An arginine in a glycine-rich loop stands out at this site on a DUF1697 domain-containing protein, where it meets two acidic side chains of a 93-residue minibinder. All structures and binding outcomes here are predicted rather than measured.

Target: MSKVWIGLFRGINVGGNNKLPMKDLTRLMLAAGLSDVKTYIASGNVVFRSDLGDAVLEALIGDLVETNFGFRPSVFLITLSHLEKVLAENPFRDHEHKGKAQHVFFFKAPPSKIDRDLLDSLKDDSEAYEISDELMYLYAPEGIGRSKMVEKIGRAVKADMTARNLNTVETLRDMAADLEG

Starting binder: MRLAYLAKAVEETRRGFVEVLREVAREEGRPFTIEDIHDLFIFAFPELSEAQRAFFAALDDLEDELKGREMSLEEVERLLREVAREAARELRQ

Predicted starting complex, target first:
Amino acid sequence: MSKVWIGLFRGINVGGNNKLPMKDLTRLMLAAGLSDVKTYIASGNVVFRSDLGDAVLEALIGDLVETNFGFRPSVFLITLSHLEKVLAENPFRDHEHKGKAQHVFFFKAPPSKIDRDLLDSLKDDSEAYEISDELMYLYAPEGIGRSKMVEKIGRAVKADMTARNLNTVETLRDMAADLEG
Amino acid sequence: MRLAYLAKAVEETRRGFVEVLREVAREEGRPFTIEDIHDLFIFAFPELSEAQRAFFAALDDLEDELKGREMSLEEVERLLREVAREAARELRQ
Repeated sequence: MSKVWIGLFRGINVGGNNKLPMKDLTRLMLAAGLSDVKTYIASGNVVFRSDLGDAVLEALIGDLVETNFGFRPSVFLITLSHLEKVLAENPFRDHEHKGKAQHVFFFKAPPSKIDRDLLDSLKDDSEAYEISDELMYLYAPEGIGRSKMVEKIGRAVKADMTARNLNTVETLRDMAADLEG
Repeated sequence: MRLAYLAKAVEETRRGFVEVLREVAREEGRPFTIEDIHDLFIFAFPELSEAQRAFFAALDDLEDELKGREMSLEEVERLLREVAREAARELRQ
């Protein structure tokens, strides 16, 4: 049985830049030999099957998009089994306000810098986070738009990263589980 | 000059959201919730511009009020015009 993968694109379809229609992406991925390709919303989430390794898949998908659309996206690849661990290990899974208040930041490689002192100095009393070499869980029950800590995450944590709210992560897990079926 | 630039950037942010929402409506053919809109915005985080952050903050203010409410594409477009006005107002402060 092929592995089930989740692909998270960063920076596509944003403000009229880097247009990548999800139907075109699906067609191209299928034509390239990936199986059971499904997308979730235009922000760039895909689930699919492949026996290829993550480095090979990253190159394949990047080349495919570059050749057909003229830009090369950053794509973060995660197996279903890894995503299930991410959800099971979420320290905030029992908090209220899970939907809008919870986000996961995925790192492509371990951060070269984690400035916890900066984050803690800016963190509101209602906010919390847990960070490792692989990802960051964020709890921001008042939202992230005015959060001083969230504003400085890019300065505090030096990594190639992308974020999704918890609802999206759970939806992708469910979609990937349906493929595993 | 800065205020004019920020107002333009907020309007470009609103138009970008509307464009994405129209694509989603075409593909899925279902009403939207405030949670759907919030999910679409975060995908590029934390690389959001100042205008995008102000837009998102204004949207966050409405999330509790609109929780669970289903909206047509037209209703969401109206909502996002109001969010853009609020975002622009906050950037002027």

Each trial mutates the working design, the best binder so far.

## Trial 1

What does F to S at position 43 do? The variant comes out far ahead in the prediction and becomes the working design. On binder helix 2, phenylalanine rested against target S43. Serine instead hydrogen-bonds to target G11 through both side chain and backbone, and to target T162 through its backbone. A small polar residue probably lets the chains approach closely.

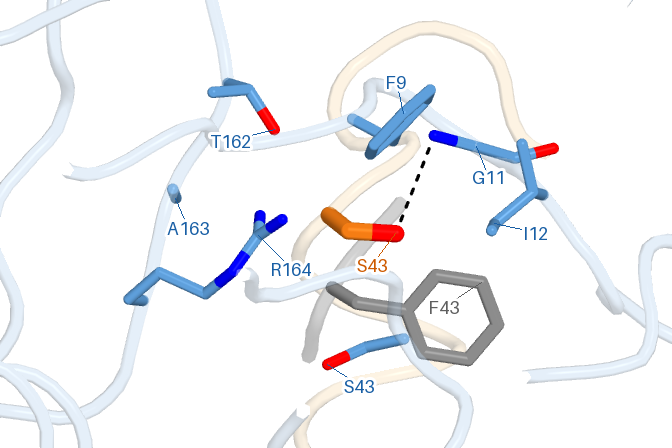
F (gray) to S (orange) at position 43, with target residues including G11, S43 and T162 in blue. These views use one predicted model apiece and draw its polar contacts as dashes; the text goes by what most predictions agree on, which may be fewer bonds.

## Trial 2

What about E to Q at position 47 with A to T at position 57? The prediction is essentially level, so neither is kept. The binder's loop gives up a salt bridge to target R10, while threonine adds a hydrogen bond to the target G145 backbone. The two effects may cancel.

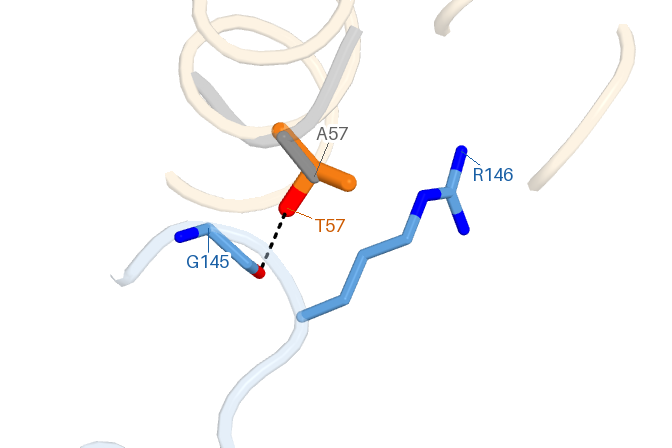
A to T at position 57, beside target G145 and R146.

## Trial 3

How do E to H at position 23 and D to L at position 39 fare? They make a poorer predicted binder. Histidine keeps the contact with target P21. Leucine still meets target I41 but cannot supply aspartate's hydrogen bonds to target N165 and T168, one possible cost.

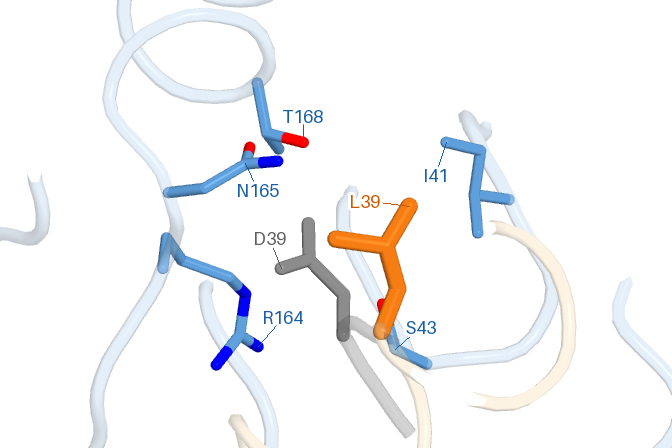
D to L at position 39, near target I41, N165 and T168.

## Trial 4

What follows from S to G at position 43? The design falls behind in the prediction. Glycine retains the backbone bonds to target G11 and T162 but has no hydroxyl to offer G11, suggesting that serine contributes more than small size.

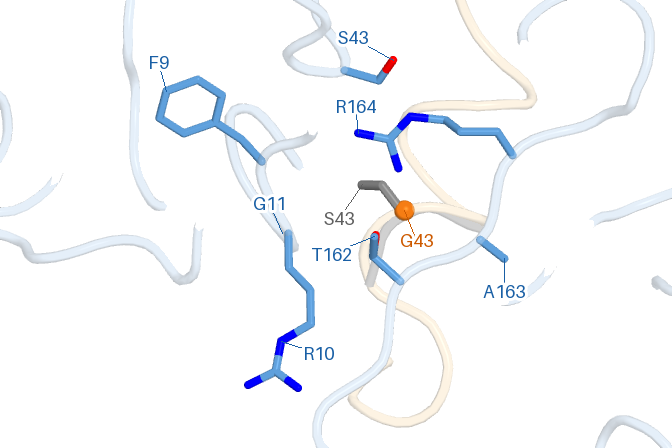
S to G at position 43, with target G11 and T162.

## Trial 5

Where do D to A at position 39 and A to R at position 57 lead? To a better predicted binder, and both carry forward. Alanine gives up the hydrogen bonds to target N165 and T168. Arginine, on helix 3, keeps contact with target G145 and R146 but brings like charges together. These contacts do not explain the gain.

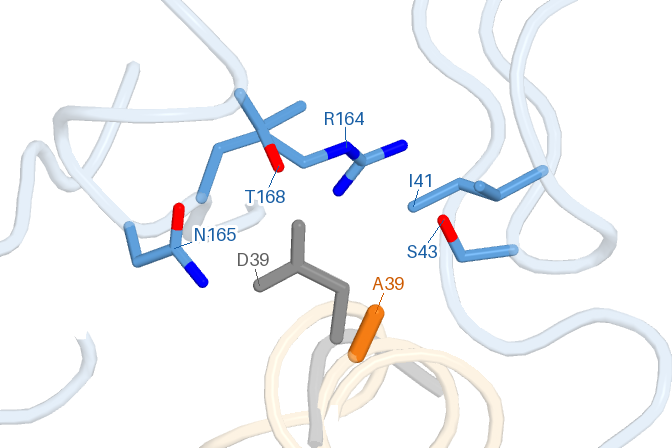
D to A at position 39, near target I41, N165 and T168.

## Trial 6

How does G to Q at position 16 compare? It comes out behind in the prediction. On helix 1, glycine only grazed target G15 and G16. Glutamine lies against both and hydrogen-bonds to the latter's backbone, but binder F17 loses contact with target G15. The added bulk may crowd this loop.

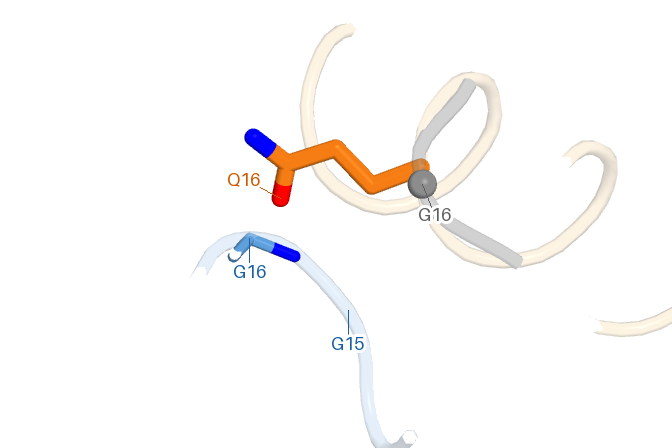
G to Q at position 16, facing target G15 and G16.

## Trial 7

What happens with A to E at position 39 and S to G at position 43? Predicted binding is poorer. Glutamate reaches target I41 and bonds to the target N165 backbone, while the serine hydroxyl's bond to target G11 disappears. Trial 4 suggests that this loss could be enough.

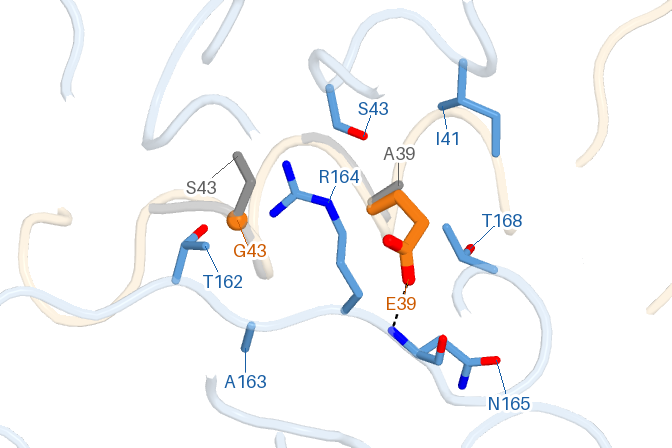
A to E at position 39 and S to G at position 43, near target I41, T162 and N165.

## Trial 8

And T to S at position 13 with L to M at position 40? This pair trails the working design in the prediction. Serine only skims target G15 and G16. Methionine keeps leucine's contacts with target A42 and S43 and adds target N13, so the contacts offer no clear cause.

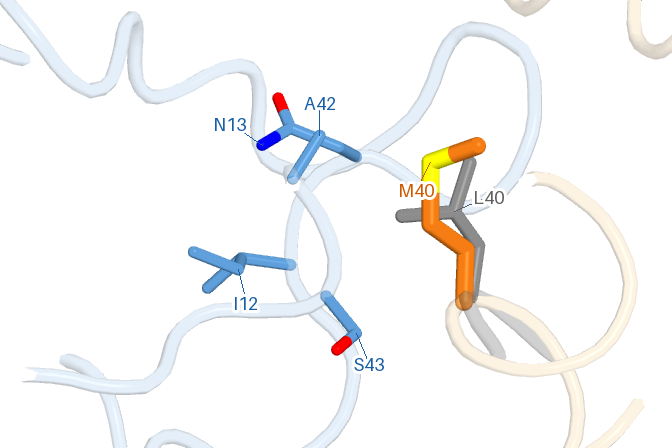
L to M at position 40, beside target N13, A42 and S43.

## Trial 9

What comes of E to W at position 47 and D to I at position 61? The result is a poorer predicted binder. Salt bridges to target R10 and R146 give way to simple packing. Binder E90 also loses its bridge to R146, although binder D60 gains one. These arginines seem to prefer acidic partners, though neither mutation is tested alone.

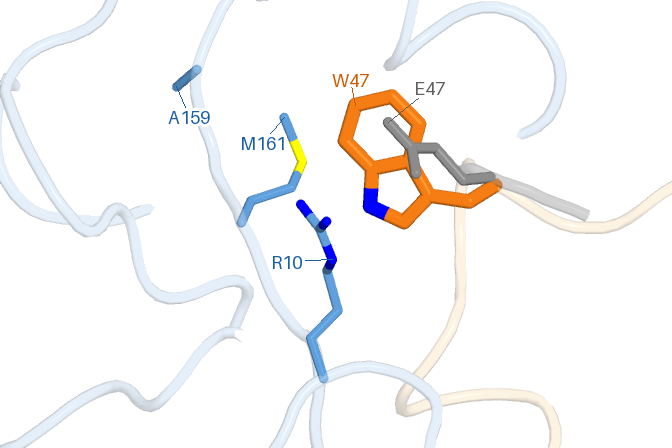
E to W at position 47, with target R10 and M161.

## Trial 10

How does the design take G to N at position 16 and E to D at position 27? It drops behind in the prediction. Asparagine meets target G15 and binder F17 loses that contact, echoing trial 6. The shorter acid still touches target K23, but a backbone hydrogen bond to it is gone. Either change could matter.

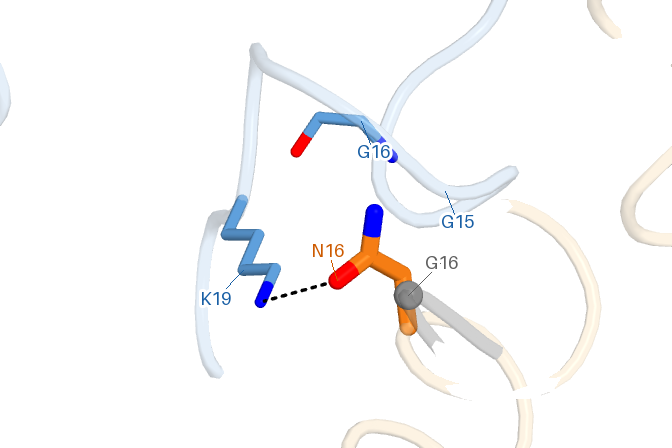
G to N at position 16, near target G15, G16 and K19.

## Trial 11

What is the effect of D to M at position 36? The variant is a poorer predicted binder. On helix 2, aspartate brushed target I41, whereas methionine finds no lasting partner. So small a contact change leaves the reason unclear.

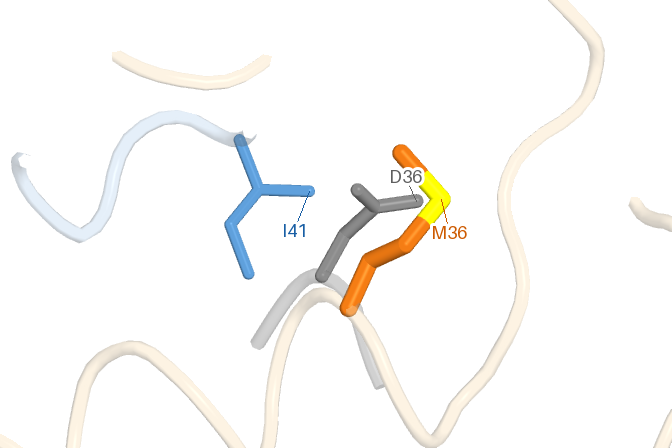
D to M at position 36, with target I41.

## Trial 12

What about D to T at position 36 with L to M at position 40? The prediction puts them behind. Threonine loses the faint touch on target I41, and methionine meets target A42 and S43 as leucine did. Changes at both positions have accompanied earlier setbacks, but the contacts reveal little.

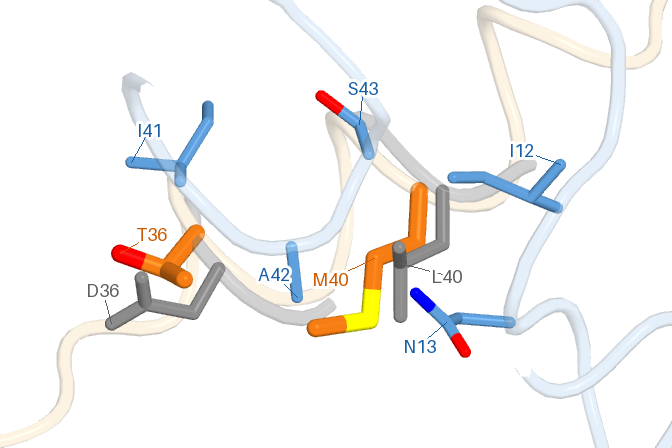
D to T at position 36 and L to M at position 40, near target I41, A42 and S43.

## Trial 13

How do V to L at position 24 and A to I at position 39 perform? Together they give a poorer predicted binder. Leucine loses valine's light contact with target A42, while isoleucine sits more fully against target I41 than alanine did. Extra bulk may fit badly at either position.

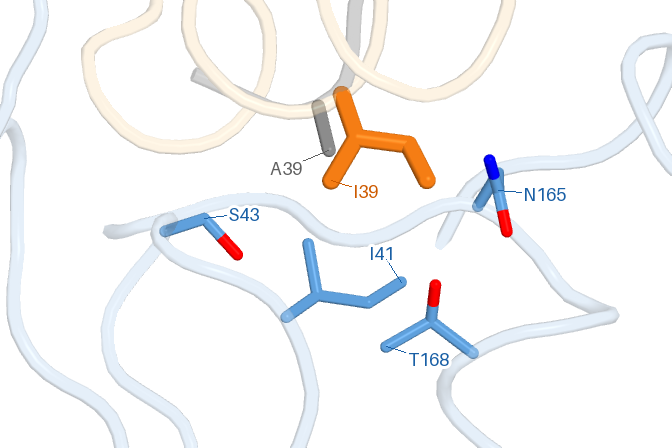
A to I at position 39, beside target I41 and S43.

## Trial 14

What do E to K at position 12 and F to A at position 56 bring? The design comes out far behind in the prediction. Lysine loses only a marginal contact with target G16, but alanine removes the ring that lay against target I144 and G145. The binder shifts, and its F17 leaves target V14 and G15. The ring plausibly anchors helix 3, though the mutations are not separated.

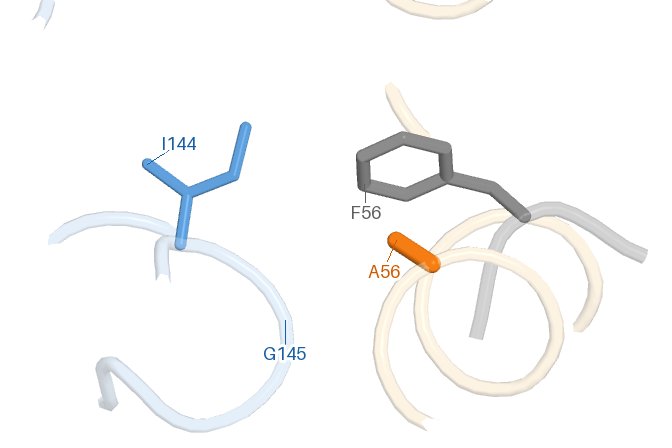
F to A at position 56, facing target I144 and G145.

## Trial 15

Where do F to T at position 17 and D to E at position 60 leave the design? It comes out ahead in the prediction, and both are kept. Threonine gives up most of the contact with target V14 and G15. Aspartate bonded to the target G145 backbone, and the longer glutamate bonds to that of I144 too, while touching target G143. That reach may help, but neither mutation can be credited alone.

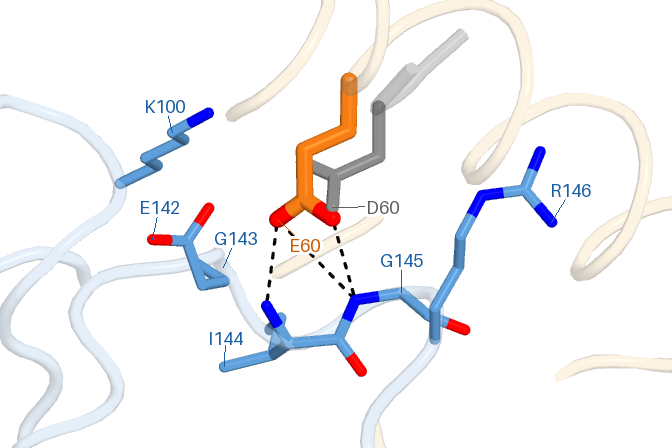
D to E at position 60, with target G143, I144 and G145.

## What this target wants

The best design overall comes from trial 15. It carries T17, A39, S43, R57 and E60, has a confidently modelled interface, and is a far better predicted binder than the start.

Final binder: MRLAYLAKAVEETRRGTVEVLREVAREEGRPFTIEDIHALFISAFPELSEAQRAFFRALEDLEDELKGREMSLEEVERLLREVAREAARELRQ

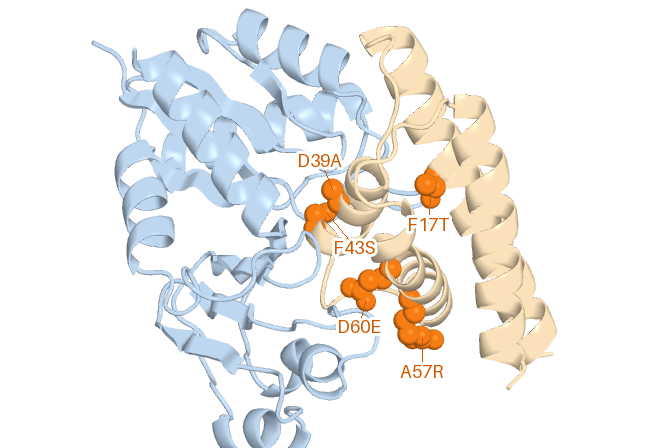
The final complex, with the target pale blue, the binder pale orange and side chains that differ from the start as orange spheres.

Most clearly, the predictions favor serine at binder position 43, small and able to hydrogen-bond to the target G11 backbone. Single mutations also support keeping binder G16 and D36.

Paired mutations give less direct support to an aromatic ring at position 56 and a long acid at 60, both against target I144 and G145, and to acids at 47 and 61 facing target R10 and R146, although glutamine at 47 appears tolerated. Alanine at 39 and leucine at 40 outrank the combinations that replace them.

The predictions argue against phenylalanine or glycine at 43, larger side chains at 16, and combinations that remove the ring at 56 or exchange the arginine-facing acids for hydrophobic residues.